# Tuning a nanobody against RecX

The target is the bacterial regulatory protein RecX, and the binder is a 117-residue nanobody.

Target sequence: MSLDTGHDFEIAPGSVPAGLPAVGEVVPEPVLRALALAAERKQVARAVFAQLDRRLQPVARLRDRLQEQGYGDEAIADVLGQLAAKGIHSDRRYAEAFCRDRLLGRAVGRRYLVQKLREKRVDPGLAGEVAAEILDDDTEAELALAAAAARWARLRGANDQRALAKVVRFLIGRGFGPGVAQTAARRTRPAAAADS

Starting nanobody: QVQLQESGGGLVQPGGSLRLSCAASGFIENIFLMRWYRQAPGEEREFVAFIFVNLGLTNYADSVKGRFTISRDNGKNTLYLQMNSLKPEDTAVYFCVAKDVTPSKSWGQGTQVTVSS

Backbone model:
Amino acid sequence: MSLDTGHDFEIAPGSVPAGLPAVGEVVPEPVLRALALAAERKQVARAVFAQLDRRLQPVARLRDRLQEQGYGDEAIADVLGQLAAKGIHSDRRYAEAFCRDRLLGRAVGRRYLVQKLREKRVDPGLAGEVAAEILDDDTEAELALAAAAARWARLRGANDQRALAKVVRFLIGRGFGPGVAQTAARRTRPAAAADS
Amino acid sequence: QVQLQESGGGLVQPGGSLRLSCAASGFIENIFLMRWYRQAPGEEREFVAFIFVNLGLTNYADSVKGRFTISRDNGKNTLYLQMNSLKPEDTAVYFCVAKDVTPSKSWGQGTQVTVSS
Repeated sequence: MSLDTGHDFEIAPGSVPAGLPAVGEVVPEPVLRALALAAERKQVARAVFAQLDRRLQPVARLRDRLQEQGYGDEAIADVLGQLAAKGIHSDRRYAEAFCRDRLLGRAVGRRYLVQKLREKRVDPGLAGEVAAEILDDDTEAELALAAAAARWARLRGANDQRALAKVVRFLIGRGFGPGVAQTAARRTRPAAAADS
Repeated sequence: QVQLQESGGGLVQPGGSLRLSCAASGFIENIFLMRWYRQAPGEEREFVAFIFVNLGLTNYADSVKGRFTISRDNGKNTLYLQMNSLKPEDTAVYFCVAKDVTPSKSWGQGTQVTVSS
């Protein structure tokens, strides 16, 4: 959808700037431009809320979709900036929601969270900050320990070096660092079966 | 902000059982990790058990494995610690702690457990 900024403008009630011309007066070009931009901002805001109502999205994805719909860069930047300033939507809020969703669904480490946020074009510094706030060192270690213990149980008593390597590889694949993965796998390794 | 209230403590003989509860209120939908700690007089606070709430993944301190069981209700707003085969060494104030997806942690006020003849 594209907006016609050089022709007839549709004026919605309550969106008209102060100082409207009297009936019959020619509307000055700067006033027409302001009215057109105000109308476009309303349309952009509706489109953003419609997209966010479906699912949370990173700012870069929202920008791409709004540009594909034909909205101008000024209106897009103004609306997205306003939402960020009001705390309604931002890449930080997206990153926090993303990490919450992943951690409620399965055991993953900080490397996984950061990698996935970077794939969504979230700033790497911000991605690292959010991931570390949610999975501090102790919490990540505890999650790795619990995930390792559950994985060992699925190996049905195997406890040799091959099994240990499988548990370590599993944890690394979940985004735990190699040191965290090795520590967790070793600390949760079952004792050798005793003759009884 | 999440608020926690422990209950279920009391006096029990060695070998007895108690069930501690930790009721969570406030913004509980974001809680993903809950823990029990304990602290005896003059001692440092000691880890007892944790659960990653939606994952169901648990772990226990060696001193309580096989005797204590951490669990939660289907509504995910109450954490339990079932304590069996209690020993005098289990005497402590027991605390629950919740972590949501923010840096902050929420602590309860604690409930006293006394195991004595």

Numbering runs sequentially along each chain, not by an antibody scheme. Every structure and binding effect here is computed rather than measured.

The nanobody starts out across a mostly helical surface. In CDR1, N30 hydrogen-bonds to target R100, F32 rests on I134 and T139, and R35 forms a salt bridge with E142. In CDR2, F50, F52 and L57 cover the target helix spanning T139 to A146, while N54 and L55 meet L104 through A107. In CDR3, K99, V101 and P103 reach target T139, R100, I134 and E133.

Each step mutates the template, meaning the best design so far. Mutations always refer to the binder.

## Step 1: F52W + P103K

Binder F52 lies against target T139, E142 and L143, and P103 against E133. Compared with the template, predicted binding is far weaker. No reliable pose emerges. Tryptophan adds bulk and lysine removes proline's backbone constraint, but this pair cannot tell us which matters.

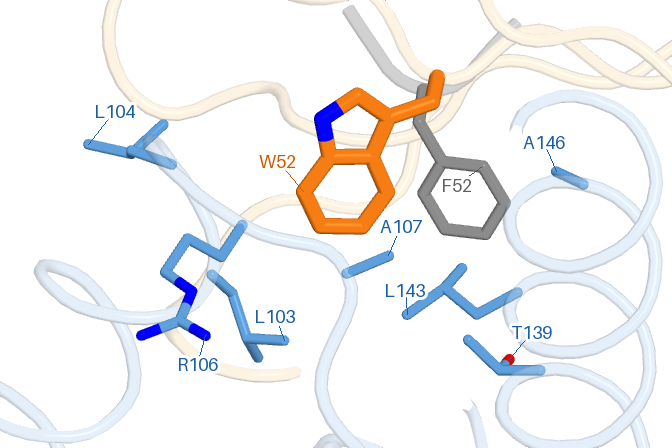
F52W near target T139, L143 and A146, with the old side chain gray, the new one orange and target residues blue. Dashes in these pictures mark polar contacts in a single prediction; the text goes by what most predictions agree on, which may be fewer bonds.

## Step 2: N30Q + F50Y

N30 hydrogen-bonds to target R100, and F50 covers E142 and A146. Under these mutations, predicted affinity holds about steady. Q30 still touches R100 but loses the hydrogen bond, while Y50 gains one to the E142 backbone and leaves A146. The gains and losses may cancel, and the template stays.

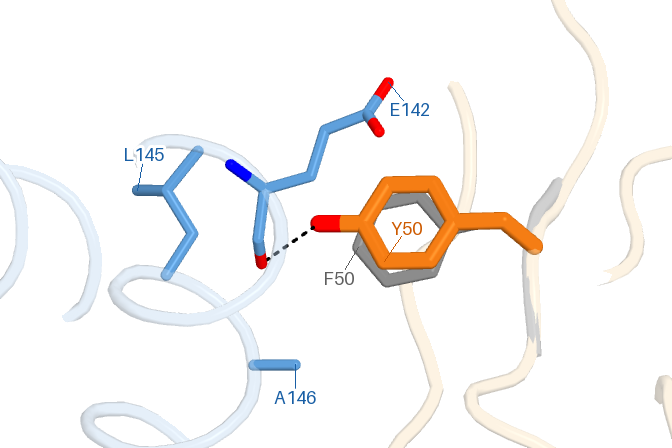
F50Y beside target E142, L145 and A146.

## Step 3: F32W + R35K + L57N + K99Y

F32 contacts target I134 and T139, R35 pairs with E142, L57 sits on A146, and K99 leans on T139. The variant shows much poorer predicted binding. Its placement is uncertain, so added aromatic bulk, a shortened cation and a lost hydrophobic side chain all remain suspects.

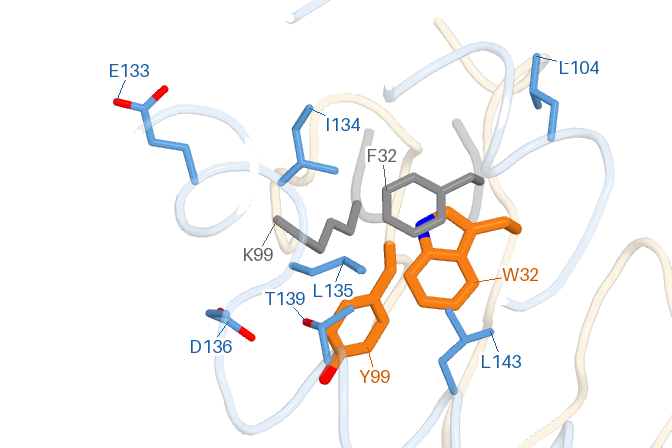
F32W and K99Y near target I134, D136 and T139.

## Step 4: I31L + F32V + F52I + L55F

I31 grazes target L104, F32 and F52 flank T139, and L55 lies along G105, R106 and A107. This set strongly disfavors binding in the model, which cannot settle on a pose. Every replacement is hydrophobic, so shape probably matters as well as greasiness.

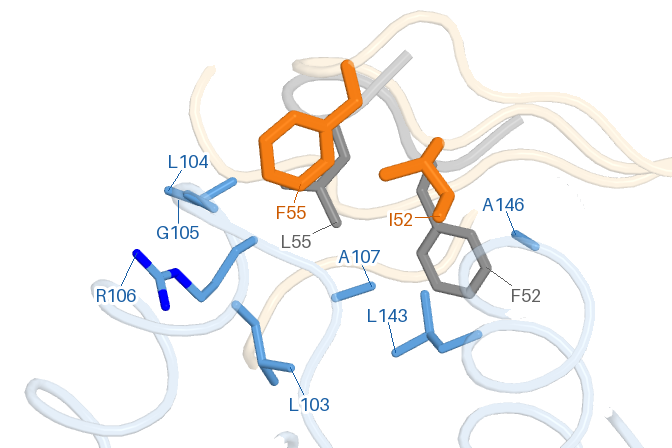
L55F and F52I near target G105, R106, A107 and L143.

## Step 5: L55D

L55 nestles where a target helix ends at G105 and runs into the R106 and A107 loop. According to the prediction, aspartate makes the binder far worse at holding the target. No dependable complex results. Despite the nearby arginine, this spot probably needs leucine's nonpolar surface, and burying a carboxylate is costly.

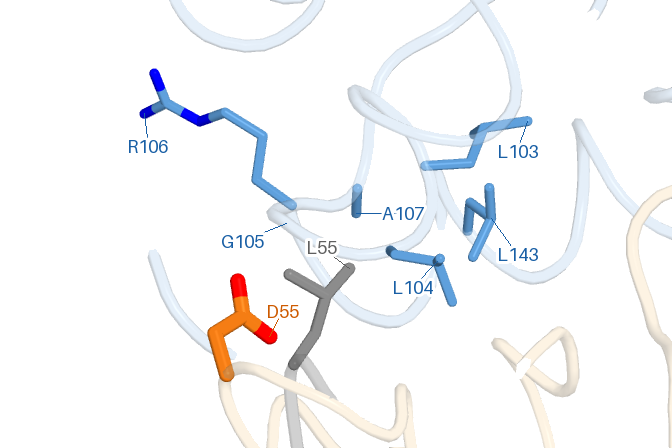
L55D beside target G105, R106 and A107.

## Step 6: K99D + T102S

In CDR3, K99 rests on target T139 and T102 only brushes E133. Introducing the pair sharply decreases predicted affinity and leaves the pose unresolved. Reversing a charge near the target's acidic E133 and D136 is a plausible cause, though it is not tested alone.

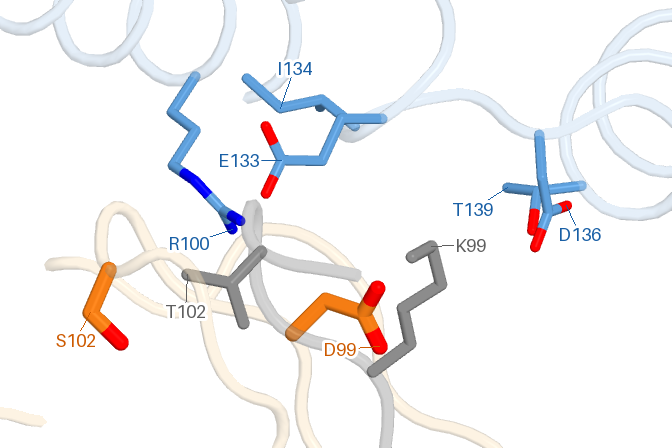
K99D and T102S near target E133, D136 and T139.

## Step 7: F32I + L33Q + F50W + L55I

F32 meets target I134 and T139, L33 skims T139 and E142, F50 covers E142 and A146, and L55 follows G105 through A107. Against the template, modelled binding is weaker. With no trustworthy pose and changes in both CDR1 and CDR2, the loss cannot be assigned.

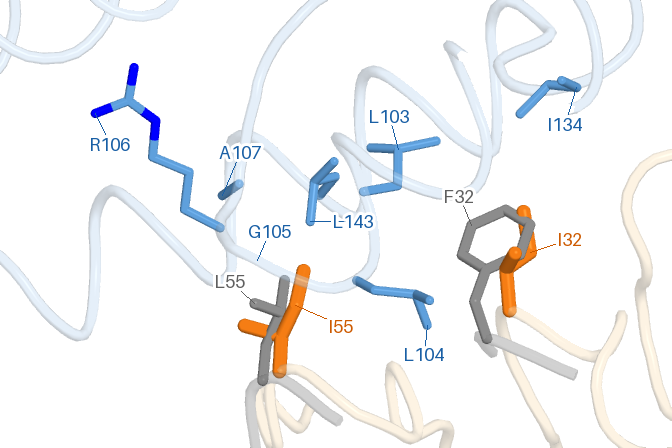
L55I and F32I near target L103, R106, A107 and I134.

## Step 8: E29D + N30Y + R35S + N54R

E29 lightly touches target L104, N54 sits against it, N30 bonds to R100, and R35 pairs with E142. Predicted affinity goes down steeply, and the docking is uncertain. Serine cannot keep the salt bridge, and R54 brings positive charge toward an arginine-bearing stretch of RecX. Either could contribute.

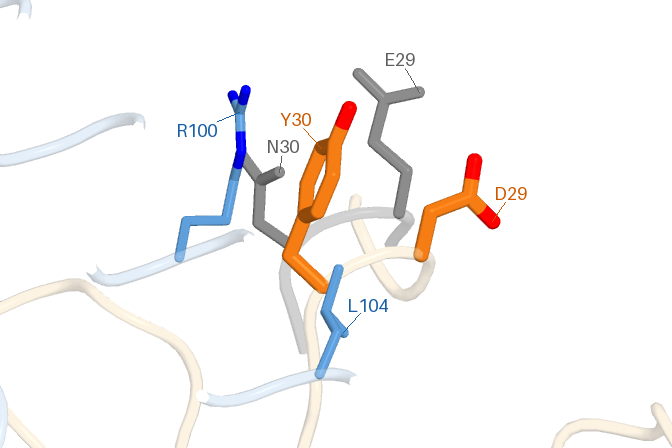
N30Y and E29D near target R100 and L104.

## Step 9: F52W

This time only F52 changes, the ring lying on target T139, E142 and L143. The variant shows far poorer predicted binding, again without a credible pose. The larger indole probably does not fit against this helix, and it would suffice to explain step 1.

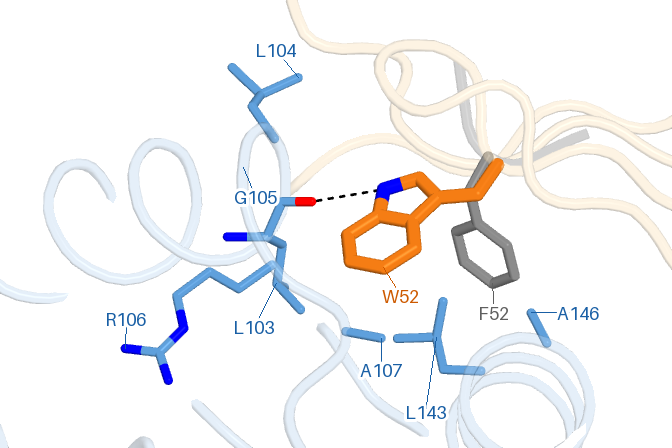
F52W among target L103, A107, L143 and A146.

## Step 10: E29S + T58S

Both positions are peripheral, with E29 grazing target L104 and T58 grazing A146. Together the mutations favor binding in the prediction, and both enter the template.

S29 makes no steady contact, and S58 still only skims A146. Binder N30 loosens against R100, F32 leaves I134 and now rests on L103 and L135, and R35 also hydrogen-bonds to T139. The binder may be settling differently, but the contacts do not clearly explain the gain.

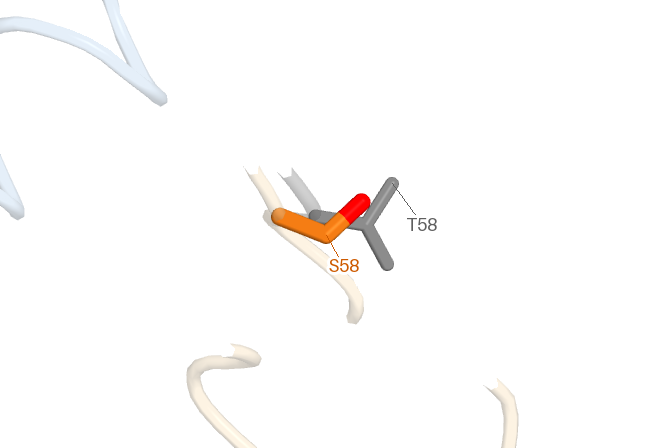
T58S, with no target residue close enough to be drawn.

## Step 11: F32V + R35K + F52A + S58I

F32 sits on target L103 and L135, R35 engages T139 and E142, F52 covers T139, E142 and L143, and S58 is barely involved. The prediction makes this binder much worse at holding RecX, with no convincing pose. Removing both rings and arginine's guanidinium group probably strips too much from the interface.

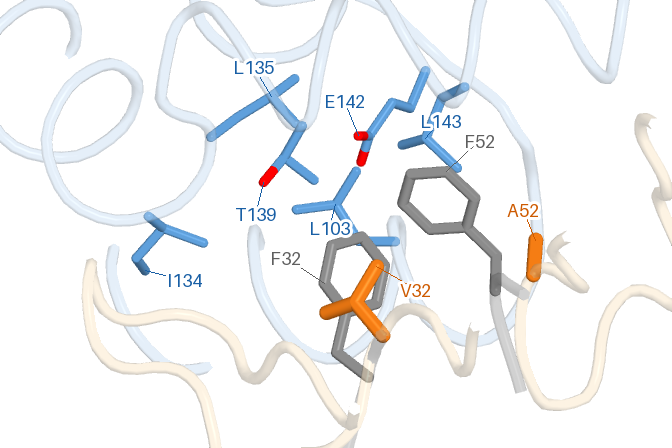
F52A and F32V near target L103, L135, T139 and L143.

## Step 12: L55T

L55 still lies along target G105, R106 and A107. Introducing threonine greatly decreases predicted affinity, and the complex is no longer well defined. Threonine is uncharged, so charge is unlikely to be the whole story in step 5. Both replacements are shorter and more polar, suggesting that leucine's reach and nonpolar tip matter.

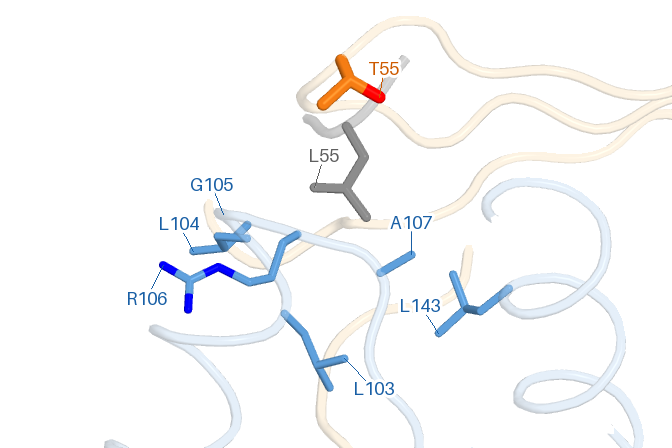
L55T beside target G105, R106 and A107.

## Step 13: V101F

In CDR3, V101 now touches only target R100. Relative to the template, predicted binding is far stronger, and F101 is carried forward.

The ring keeps R100 and extends to L103, L104 and I134, while binder K99 gains a hydrogen bond to the I134 backbone. Phenylalanine appears to fill a hydrophobic patch between target helices that valine is too small to cover.

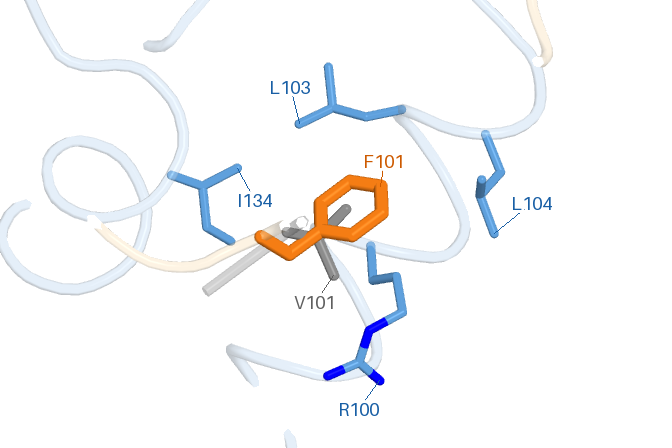
V101F among target R100, L103, L104 and I134.

## Step 14: N30E + P103G

N30 has only slight contact with target R100, and P103 rests on E133. Under this pair, computed affinity stays about level, so neither is kept.

E30 forms a salt bridge with R100, and G103 nearly lets go of E133. Binder F32 regains I134, while K99 trades packing on T139 for a hydrogen bond to it and a salt bridge with D136. Desolvation costs or a floppier CDR3 may offset these additions.

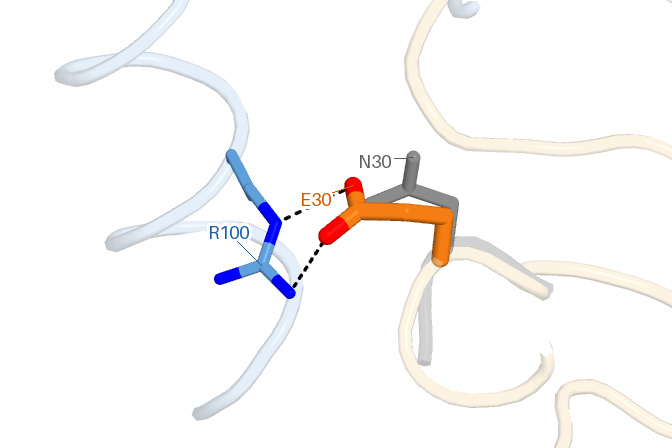
N30E beside target R100.

## Step 15: T102S

T102 sits at the fringe of target E133. The variant shows essentially unchanged predicted binding, and the template stays. Serine makes the same glancing contact, so the methyl group seems dispensable. That points toward K99D as the problem in step 6, although the template has changed since.

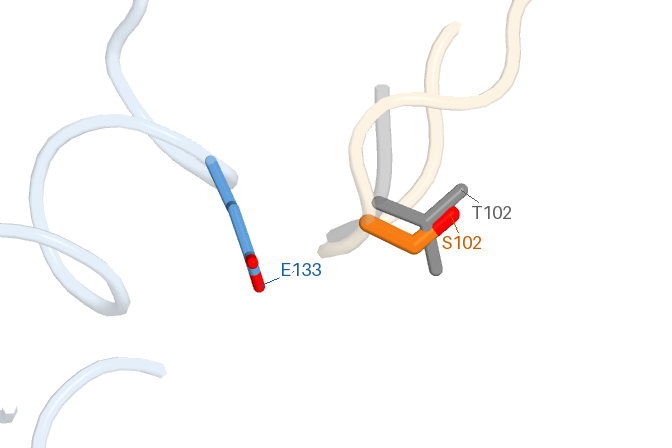
T102S beside target E133.

## Step 16: F52N + N54M + L57Y + S58I

In CDR2, F52 covers target T139, E142 and L143, N54 meets L104, L57 lies on A146 and A147, and S58 skims A146. The combination heavily disfavors modelled binding and yields no clear pose. Losing the F52 ring is a reasonable suspect, but the bulkier neighbors could also interfere.

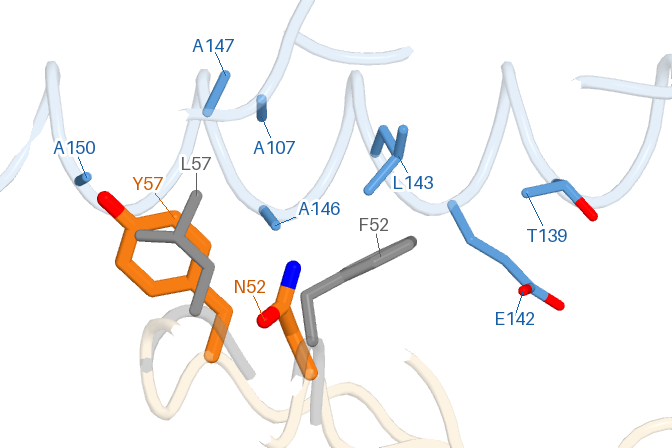
L57Y and F52N near target E142, L143, A146 and A147.

## Step 17: F101R

F101 occupies the patch formed by target R100, L103, L104 and I134. According to the prediction, arginine leaves the binder far worse at holding on.

R101 finds a salt bridge with target E96 but sits near the like-charged R100 and gives up the hydrophobic packing. Binder K99 loses its bond to the I134 backbone, and P103 slips off E133. The ion pair apparently cannot pay for all that.

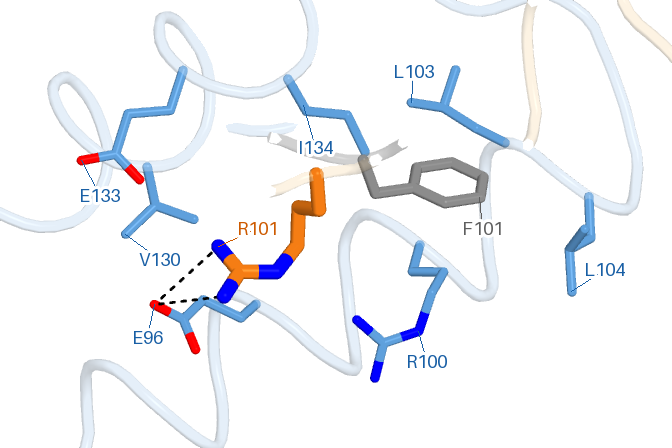
F101R near target E96, R100, L104 and I134.

## Step 18: F32L + L33I + N54A + K105Q

F32 rests on target L103 and L135, L33 brushes T139 and E142, N54 meets L104, and K105 has no steady partner. Introducing these mutations increases predicted affinity, and all are kept.

I33 now packs against E142, A54 retains L104, and Q105 stays clear of the target. L32 only skims I134, L135 and T139, and binder K99 stops packing on T139. A better CDR1 fit is possible, but no single mutation can take the credit.

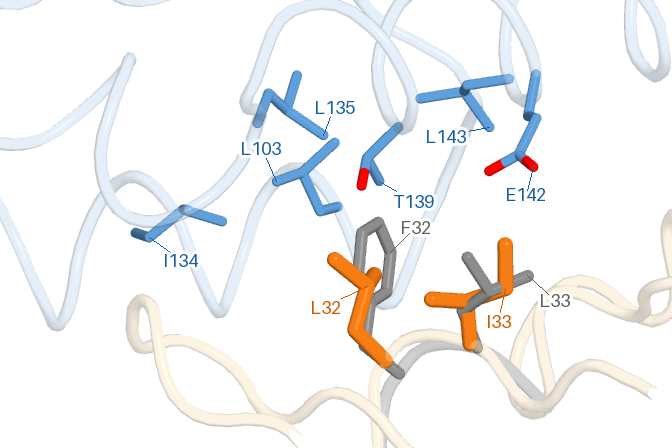
F32L and L33I near target I134, L135, T139 and E142.

## What RecX wants from a binder

The best design overall carries E29S + F32L + L33I + N54A + T58S + V101F + K105Q. It is predicted to bind far better than the start, with a confidently modelled interface.

Final nanobody: QVQLQESGGGLVQPGGSLRLSCAASGFISNILIMRWYRQAPGEEREFVAFIFVALGLSNYADSVKGRFTISRDNGKNTLYLQMNSLKPEDTAVYFCVAKDFTPSQSWGQGTQVTVSS

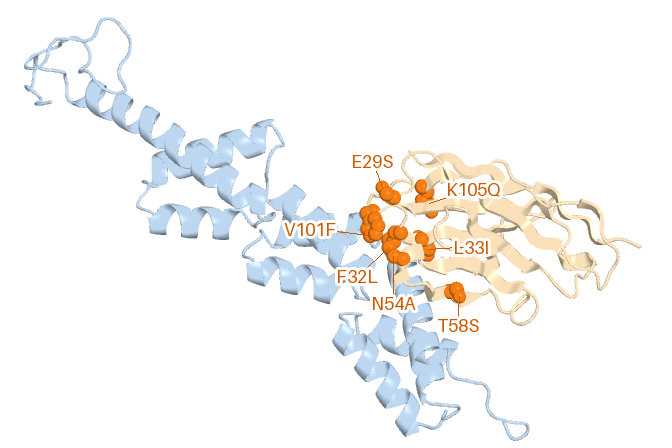
The final complex, with the target pale blue, the binder pale orange and side chains that differ from the start as orange spheres.

The predictions favor well-fitted hydrophobic side chains at the core: phenylalanine at binder 101 against target R100, L103, L104 and I134, phenylalanine at 52 against T139, E142 and L143, and leucine at 55 along G105 through A107. Single mutations support each of these.

Around that core, binder R35 engages target T139 and E142, K99 bonds to the E133 and I134 backbone, and N30 bonds to R100, while I33 and F50 cover E142. Keeping R35 and K99 looks prudent, though they change only in combinations. Binder positions 29, 30, 32, 54, 58 and 102 accept at least some substitutions.

The predictions argue against tryptophan at 52, short polar or acidic residues at 55, and arginine at 101. New salt bridges bring no predicted gain in these steps, whereas covering the target's hydrophobic patch brings a large one.